Reshaping a nanobody against the lineage-specific thermal regulator protein

The surface this nanobody covers on its target, the lineage-specific thermal regulator protein, is a largely helical patch with loops alongside. Every structure here is a model, and each stated effect on binding comes from a calculation rather than from the bench.

Target sequence: MPTKRQDSDRVALLQGTLDLLILKTLVLGPHHGQGMARTIQRQSEDAFSVDHGSLYLALQRLEDKGWITGRWGASENNRRARFYTLTRQGRAQLGEKATEWRKLARAIALILGPELGEAD

Starting nanobody: QVQLQESGGGLVQAGGSLRLSCAASGYTDSIDMMGWYRQAPGKEREFVAAISSDGRLYYADSVKGRFTISRDNAKNTVYLQMNSLKPEDTAVYYCAAFDFGEYWEEYWGQGTQVTVSS

Structure prediction before any mutation:
């Protein structure tokens, strides 16, 4: 778990959390894999670090489920990038997963109480 | 410009073992992950196992505890040790290699048949 950044500030990615973050990143439009990893890290203020292998395998799972689709970029002579877009099914899954996450976060906050920020 | 060559497939009885090998050649310095996929007749190709260049291991749930992936960096070769084989492991096994640079690239082998008889 610990990283170069303050070890206590990093959050381990729980199983299934990466899927939610990928779906959310794609709401605004298509992304390629390296761009998604950077977006997740930036928008979480470096709380998350996503290795490319885990991201690639998650993208495969989400595509197999029909929640995202991938296509190759148009570049022919240099490099091709696989860009992913969110499907209608994926938008529905994002909504469900986000709702369940918010319920979990509220339940945990209620149990831990108002002094959590100082205990960190 | 990366070529992958699988070997080690064959026919084995249930409960038996096989070891698959995949040798990479060409411009292999950029390879970030190598692994194995399989495709049974009438099914979609599915992930089996992978190993990243920094040593991280990934396994499909269906093979955890039975299959072990490893690599020999000196030979640019990955191995899949398959133990306690079941008839449902019967498939064509494909080696794959991935370059996770700015634009992600995939390389695939021709596949090797694994048949597990009951």
């Amino acid at each position: 778990m610990p990283t170069k950044r303050q070890d206590s500030d990093r959050v381990a990615l729980l199983q299934g959390t990466l899927d939610l973050l990928i779906l959310k990143t794609l709401v605004l439009g298509p992304h390629h894999g390296q761009g998604m990893a950077r977006t997740i890290q930036r928008q979480s203020e470096d709380a998350f670090s996503v290795d490319h292998g885990s991201l690639y395998l998650a993208l495969q799972r989400l595509e197999d489920k029909g929640w995202i689709t991938g296509r190759w970029g148009a570049s022919e002579n240099n490099r091709r990038a696989r860009f992913y877009t969110l499907t209608r099914q994926g938008r529905a899954q994002l909504g469900e997963k986000a709702t369940e996450w918010r319920k979990l976060a509220r339940a945990i906050a209620l149990i831990l109480g108002p002094e959590l920020g100082e205990a960190d | 410009q990366v070529q992958l060559q699988e070997s080690g497939g064959g026919l084995v009885q249930a409960g038996g073992s096989l070891r698959l090998s995949c040798a990479a050649s060409g411009y292999t310095d950029s390879i970030d992950m190598m692994g194995w996929y399989r495709q049974a007749p009438g099914k979609e190709r599915e992930f089996v196992a992978a190993i990243s260049s920094d040593g991280r291991l990934y396994y499909a749930d269906s093979v955890k505890g039975r299959f072990t992936i490893s690599r020999d960096n000196a030979k640019n070769t990955v191995y899949l040790q398959m133990n306690s084989l079941k008839p449902e492991d019967t498939a064509v096994y494909y080696c794959a290699a991935f370059d996770f640079g700015e634009y992600w690239e995939e390389y695939w082998g021709q596949g090797t048949q694994v048949t597990v008889s009951s």

Residues are numbered sequentially along each chain, not by an antibody convention. The binder's CDR1, CDR2 and nearby framework meet the target's stretch from Asp51 to Gln60. Its CDR3 shares that stretch and also reaches the target's Gln34 and a loop bearing Arg79. Each trial makes substitutions in the binder and is judged against the incumbent, the best design so far.

Trial 1. The binder's Met33, in CDR1, rests on the target's Gly53 and Leu57. Is Met33 to Phe a predicted gain or loss for binding?

Result: Seemingly a loss. The ring touches the same residues, and the binder's Glu106 picks up the target's Trp72. The contacts do not explain the decline, though a rigid ring may fit this setting less easily than methionine.

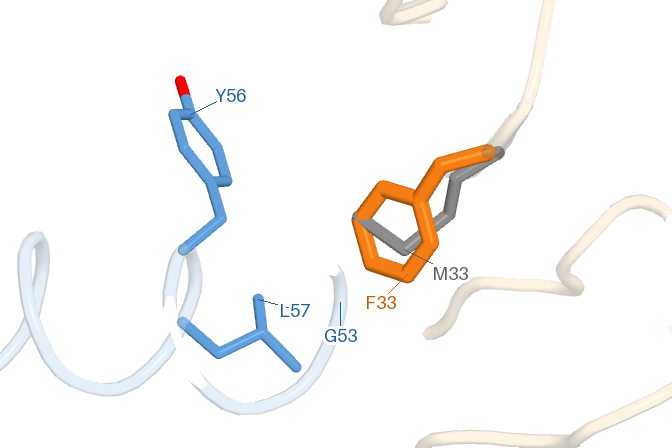
Met33 to Phe beside the target's Gly53, Tyr56 and Leu57, with the old side chain gray, the new one orange and the target's residues blue. Dashes in these pictures mark polar contacts in a single prediction; a bond that most other predictions lack is treated as absent in the text.

Trial 2. In CDR3, Phe98 lies against the target's Tyr56, and Phe100 against its His52, Gly53 and Tyr56. In which direction do Phe98 to Tyr and Phe100 to Tyr push predicted binding?

Result: Steeply downward, with no reliable pose for the complex. Each substitution adds only a hydroxyl, but burying one without a hydrogen-bond partner is costly. Either could be responsible.

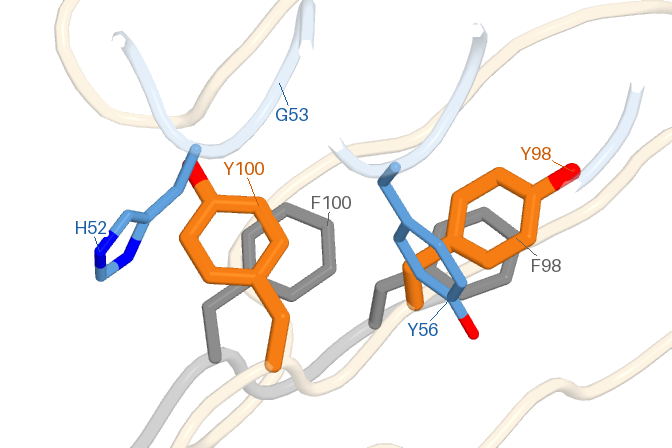
Phe98 to Tyr and Phe100 to Tyr, with the target's His52, Gly53 and Tyr56.

Trial 3. In CDR2, Arg56 forms a salt bridge with the target's Asp51. The binder's Tyr58 hydrogen-bonds to that aspartate and covers the target's Gly53, Ser54 and Leu57. If the budget covers only predicted improvements, does Arg56 to Gln with Tyr58 to Glu qualify?

Result: It does not; predicted binding falls sharply, and the binder cannot be placed with confidence. The pair removes a positive charge and an aromatic ring while bringing a negative charge toward Asp51, probably turning attraction into repulsion.

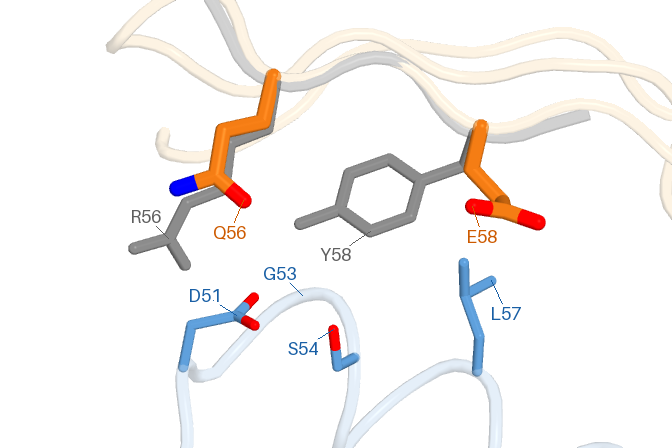
Arg56 to Gln and Tyr58 to Glu, laid onto the earlier design's pose, with the target's Asp51, Gly53, Ser54 and Leu57.

Trial 4. The binder's Phe100 sits against the target's His52, Gly53 and Tyr56. How does Phe100 to Tyr alone affect modelled recognition of the target?

Result: Recognition suffers badly, and no dependable pose emerges. This hydroxyl is enough by itself, suggesting that the ring's tip has no spare room or no polar partner. It could account for trial 2, leaving the effect of Tyr98 unknown.

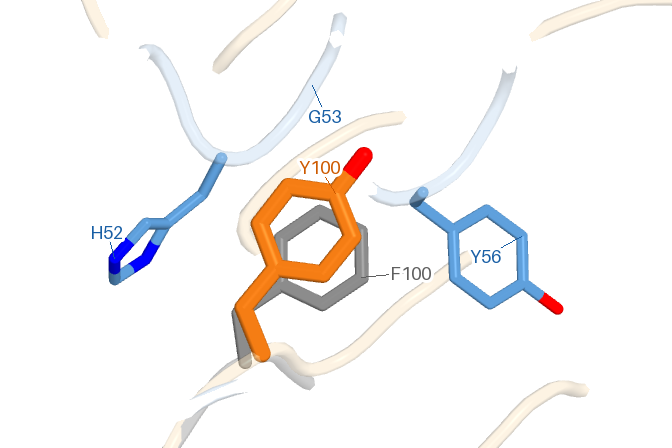
Phe100 to Tyr, with the target's His52, Gly53 and Tyr56.

Trial 5. Glu105, in CDR3, makes a salt bridge with the target's Arg79. Is the Glu105 to Tyr variant expected to be a weaker or stronger partner?

Result: Weaker, it appears. Tyrosine spreads over the target's Arg79, Arg80 and Ala81, but the salt bridge goes, and the binder's Tyr103 loses touch with Arg80. The new packing seems a poor exchange for a charge pair.

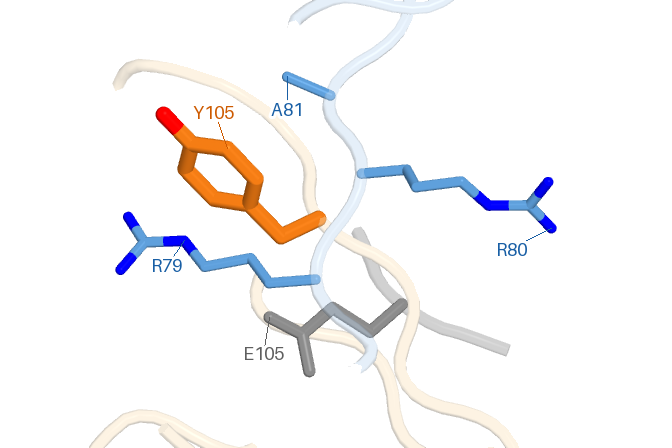
Glu105 to Tyr, with the target's Arg79, Arg80 and Ala81.

Trial 6. Glu102, in CDR3, has a backbone hydrogen bond with the target's Gln34. Would you call Glu102 to Asp a gain or a loss for predicted binding?

Result: Seemingly neither; a wash, so the incumbent stays. The hydrogen bond survives, though the binder's Trp104 slips off the target's His52. Shortening the side chain probably matters little because both the charge and the backbone contact remain.

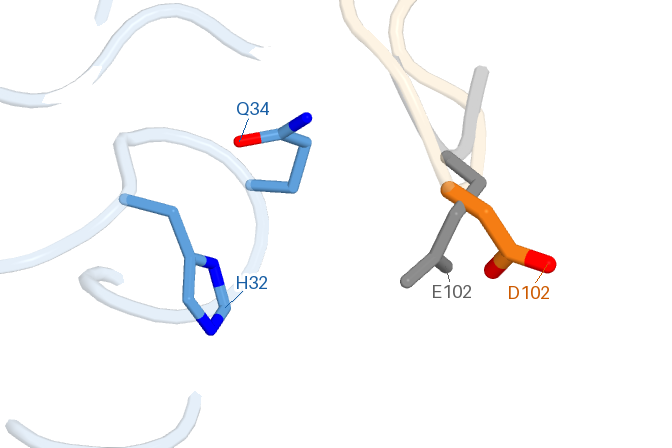
Glu102 to Asp, with the target's His32 and Gln34.

Trial 7. The binder's Phe98 leans on the target's Tyr56, while its Gly101 only grazes the target's Gln34. Which way do Phe98 to Leu and Gly101 to Asp move predicted binding?

Result: Upward, and both enter the new incumbent. Leucine keeps the contact with Tyr56, aspartate forms a salt bridge with the target's Arg79, and the binder's Trp104 gains a hydrogen bond to Gln34. The added charge pair is an appealing explanation, but the credit cannot be divided between the substitutions.

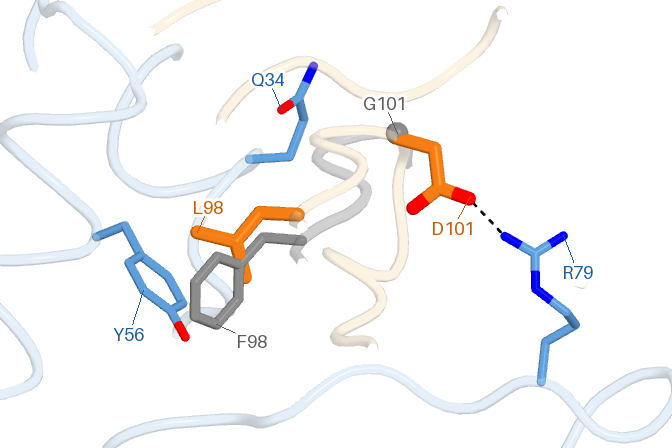
Phe98 to Leu and Gly101 to Asp, with the target's Gln34, Tyr56 and Arg79.

Trial 8. The binder's Leu98 and Phe100 both touch the target's Tyr56, and Phe100 also meets its His52 and Gly53. Does Leu98 to Tyr with Phe100 to Tyr qualify as a predicted improvement?

Result: It does not; computed binding drops a long way and the pose becomes uncertain. Even with Asp101 present, the tyrosine pair is not tolerated, and trial 4 makes position 100 the likely cause.

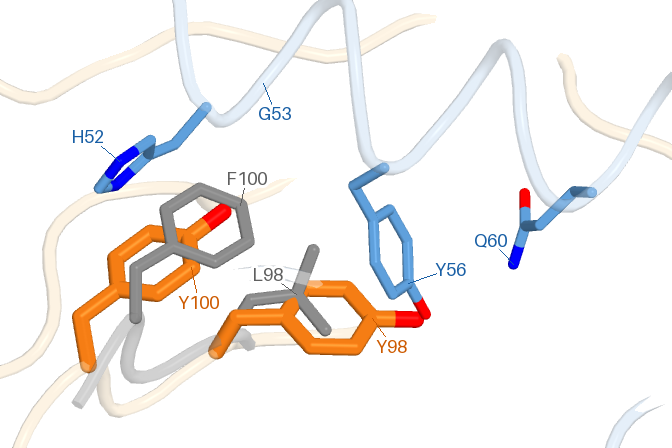
Leu98 to Tyr and Phe100 to Tyr, laid onto the earlier design's pose, with the target's His52, Gly53, Tyr56 and Gln60.

Trial 9. The binder's Tyr103 lies along the target's Arg79, Arg80 and Ala81 and hydrogen-bonds to its Glu76, while Phe100 covers its His52, Gly53 and Tyr56. What do Phe100 to Tyr and Tyr103 to Glu do to modelled recognition?

Result: Recognition suffers severely, with no trustworthy placement of the binder. Glutamate gives up the ring and might repel Glu76, but Tyr100 could explain the outcome unaided, so little is learned about position 103.

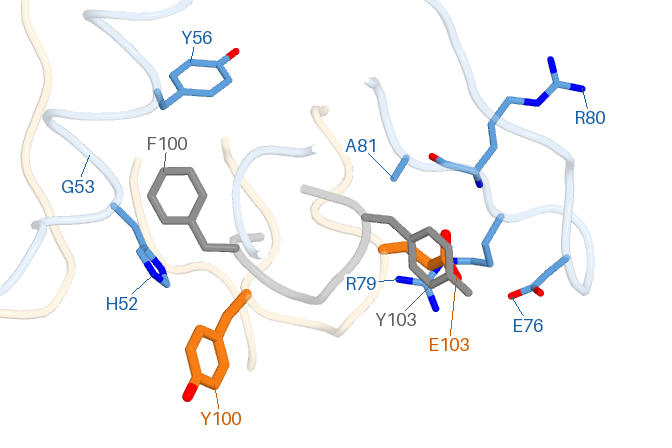
Phe100 to Tyr and Tyr103 to Glu, laid onto the earlier design's pose, with the target's His52, Gly53, Tyr56, Glu76 and Arg79 to Ala81.

Trial 10. The binder's Phe100 and Tyr103 hold those same contacts. Do Phe100 to Leu and Tyr103 to Phe make a weaker or stronger predicted partner?

Result: Much weaker, it appears, and the pose shifts. Leu100 keeps the target's His52 and Tyr56 and gains a backbone hydrogen bond with its Gln34, but leaves Gly53. Phe103 keeps its packing but cannot hydrogen-bond to Glu76. The binder's Asp101 loses its salt bridge, and Trp104 parts from Gln34. Either substitution may have unsettled CDR3.

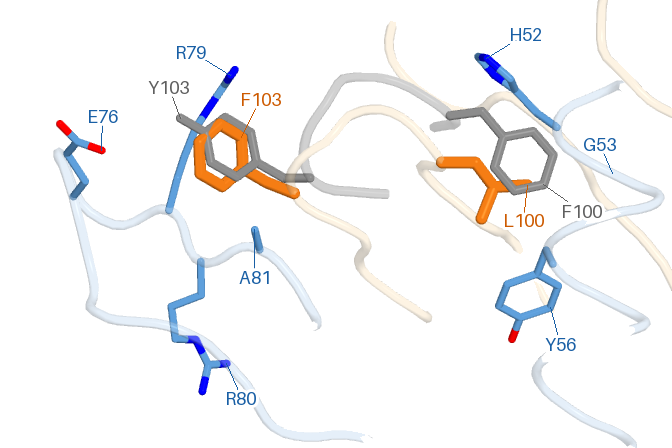
Phe100 to Leu and Tyr103 to Phe, with the target's His52, Gly53, Tyr56, Glu76 and Arg79 to Ala81.

Trial 11. In the incumbent, the binder's Met33 touches only the target's Gly53. In your view, is Met33 to Phe a predicted gain or loss here?

Result: Seemingly a gain, and Phe33 joins the incumbent. The ring spans the target's Gly53, Tyr56 and Leu57. The same substitution lost in trial 1, so the arrival of Leu98 and Asp101 has changed its value. Perhaps the smaller residue at 98 leaves room beside Tyr56 for this ring.

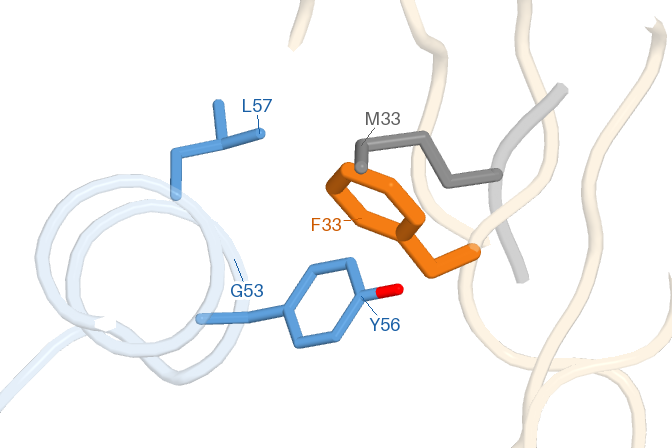
Met33 to Phe, with the target's Gly53, Tyr56 and Leu57.

Trial 12. The binder's Phe33 covers the target's Gly53, Tyr56 and Leu57, and its Tyr58 meets Gly53 and Leu57 while hydrogen-bonding to the target's Asp51. In which direction do Phe33 to His and Tyr58 to Ser send predicted binding?

Result: Far downward, without a convincing pose. Histidine is more polar than phenylalanine, and serine is much shorter than tyrosine. Together they probably strip the nonpolar cover from this part of the helix.

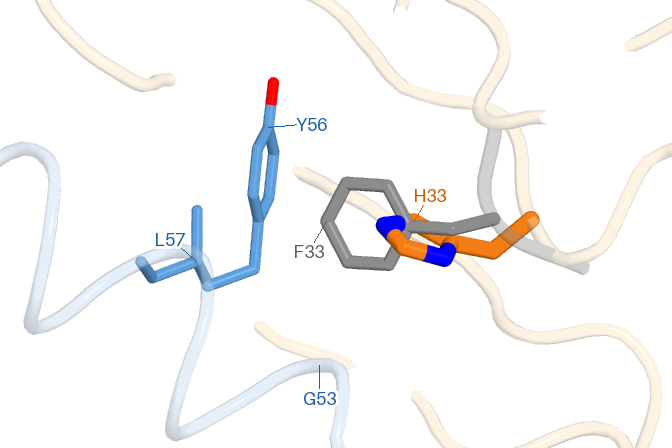
Phe33 to His, laid onto the earlier design's pose, with the target's Gly53, Tyr56 and Leu57.

Trial 13. The binder's Glu102 now forms a salt bridge with the target's Arg38, and Phe33 sits on its Gly53, Tyr56 and Leu57. With funds only for predicted improvements, does Phe33 to Leu with Glu102 to Arg qualify?

Result: It does not; modelled binding goes down heavily and the binder shifts. Leu33 merely brushes Gly53 and Tyr56, while Arg102 lands near the target's Arg79, which shares its charge. The Asp101 salt bridge and Trp104's hold on the target's Gln34 also go. Thinner packing and repulsion may both contribute.

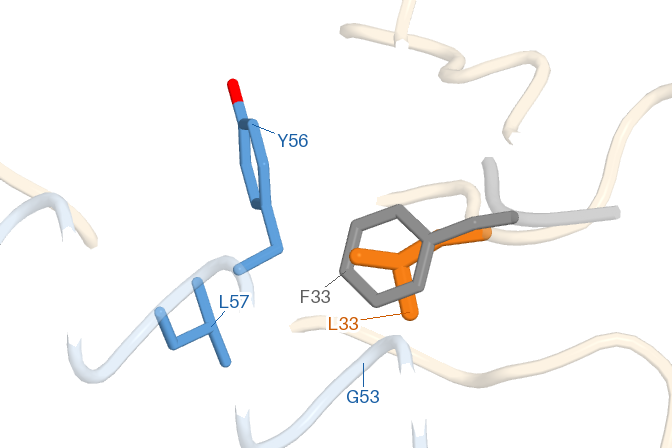
Phe33 to Leu, with the target's Gly53, Tyr56 and Leu57.

Trial 14. In CDR3, Asp99 scarcely reaches the target's Arg79, whereas Glu105 lies against it and forms a salt bridge. How do Asp99 to Lys and Glu105 to Val affect predicted recognition?

Result: Recognition suffers greatly. Lys99 finds no lasting contact, and Val105 touches Arg79 without pairing with its charge. The binder also loses the Glu102 salt bridge and Trp104's hydrogen bond to the target's Gln34. A less negative CDR3 likely suits this arginine-rich surface poorly.

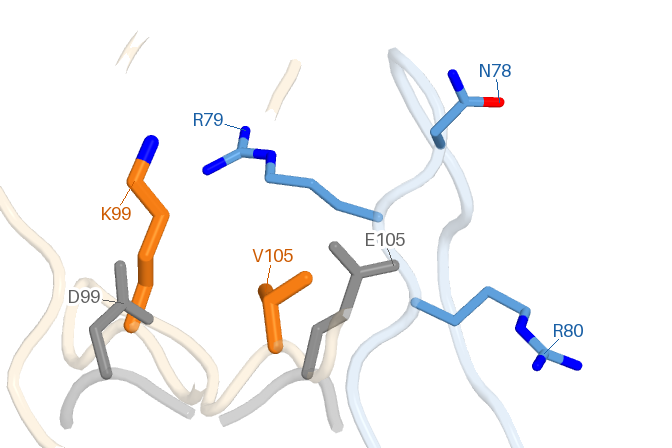
Asp99 to Lys and Glu105 to Val, with the target's Asn78, Arg79 and Arg80.

Trial 15. The binder's Asp101 pairs with the target's Arg79, and its Tyr103 lies along the target's Arg79, Arg80 and Ala81. Is the variant with Asp101 to Leu and Tyr103 to Trp a weaker or stronger partner in the model?

Result: Far weaker, it appears. Trp103 extends its packing to the target's Glu76 and Phe83, but Leu101 only skims its Gln34. The lost salt bridge is a plausible cause, although the bulkier ring may also do harm.

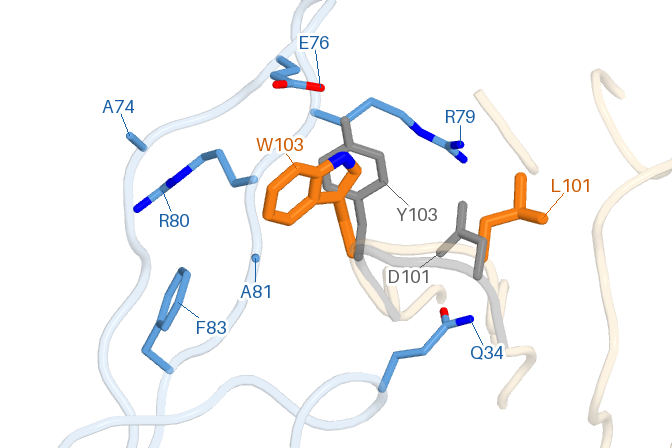
Asp101 to Leu and Tyr103 to Trp, with the target's Gln34, Glu76, Arg79 to Ala81 and Phe83.

Trial 16. In CDR2, Asp54 has no persistent contact with the target, while Arg56 forms salt bridges with the target's Asp7 and Asp51. Are Asp54 to Glu and Arg56 to Val a gain or a loss for predicted binding?

Result: Seemingly neither, and the incumbent stands. The new residues have no stable hold on the target, so the salt bridges vanish at little net cost. They may be exposed to water and worth little, which would point to Tyr58 to Glu as the larger problem in trial 3.

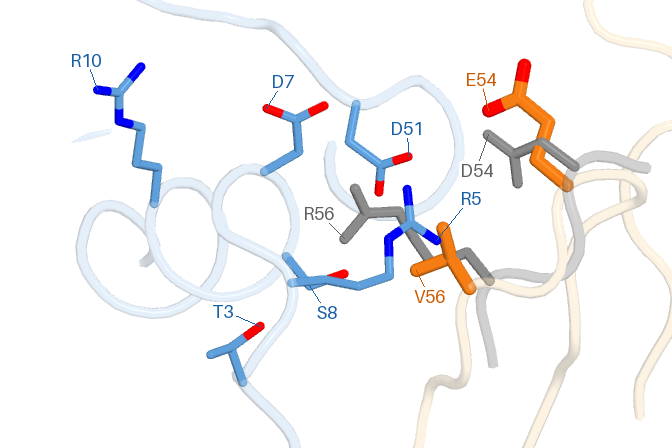
Asp54 to Glu and Arg56 to Val, with the target's Arg5, Asp7, Arg10 and Asp51.

Trial 17. The binder's Tyr58 hydrogen-bonds to the target's Asp51 and covers its Gly53 and Leu57, while Tyr103 rests along its Arg79 to Ala81. Where do Tyr58 to Glu and Tyr103 to Val push predicted binding?

Result: Sharply downward, leaving the pose unresolved. Aromatic packing is removed from separate parts of the interface, and Glu58 would probably face the like charge of Asp51. The share of each is unknown.

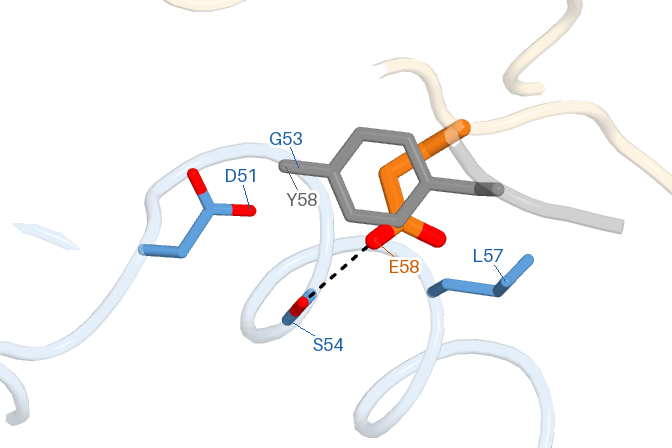
Tyr58 to Glu, with the target's Asp51, Gly53, Ser54 and Leu57.

Trial 18. The binder's Asp54 and Leu57, both in CDR2, make no sustained contact with the target. Does Asp54 to Ser with Leu57 to Gln qualify as a predicted improvement?

Result: It qualifies; computed binding goes up, and both are carried into the incumbent. Neither new residue settles against the target, yet over in CDR3, Glu102 gains a hydrogen bond to the target's His32 and packs against its Gln34. The effect seems indirect, and the contacts do not reveal how it arises.

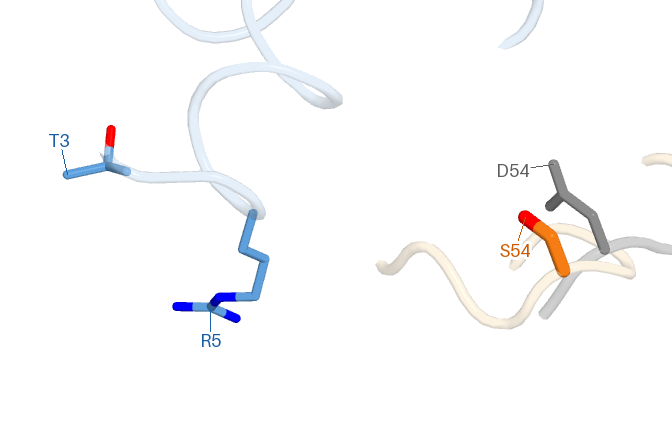
Asp54 to Ser, with the target's Thr3 and Arg5.

Trial 19. The binder's Glu105 holds its salt bridge with the target's Arg79. What does Glu105 to Arg do to modelled recognition?

Result: Recognition suffers badly. Arg105 puts a positive charge beside Arg79, and the binder's Glu102 loses the target's His32 and Gln34. Attraction has presumably become repulsion, which fits the milder loss with neutral tyrosine in trial 5.

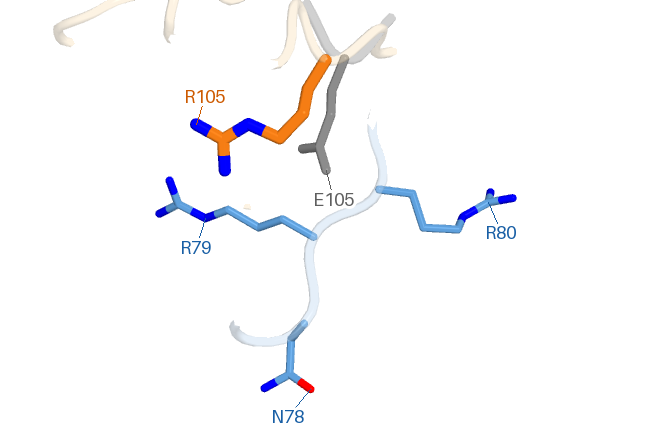
Glu105 to Arg, with the target's Asn78, Arg79 and Arg80.

The best design overall comes from trial 18 and carries Met33 to Phe, Asp54 to Ser, Leu57 to Gln, Phe98 to Leu and Gly101 to Asp. Its interface is modelled with confidence, and its predicted binding is far better than the starting nanobody's.

Final nanobody: QVQLQESGGGLVQAGGSLRLSCAASGYTDSIDFMGWYRQAPGKEREFVAAISSSGRQYYADSVKGRFTISRDNAKNTVYLQMNSLKPEDTAVYYCAALDFDEYWEEYWGQGTQVTVSS

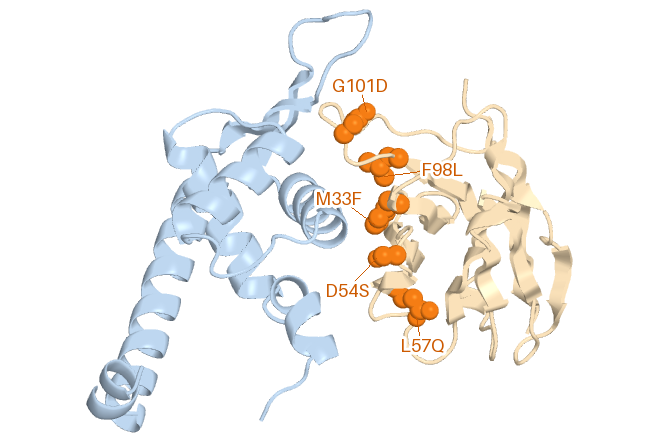
The whole final complex, with the target pale blue, the binder pale orange and the side chains that differ from the start as orange spheres.

On the target's helix from His52 to Gln60, the predictions favor closely fitted, largely nonpolar cover. That means phenylalanine at binder position 100, and leucine at 98 with phenylalanine at 33, a ring that helps only once Leu98 and Asp101 are present. Tyr58 adds both packing and a hydrogen bond to the target's Asp51, and looks more important than Arg56, though it is never changed alone. The binder's Tyr37, Phe47, Trp104 and Glu106 also contact this helix but go untested.

Around the target's Arg38 and Arg79, the predictions favor an acidic CDR3, with Asp101 and Glu105 facing Arg79, Glu102 facing Arg38, and Tyr103 lying along the Arg79 loop. Small or polar residues at binder positions 54 and 57 are favored as a pair, for unclear reasons. The changes to avoid are tyrosine at 100, added positive charge in CDR3, loss of the ring at 58, and trading a salt bridge to Arg79 for more packing.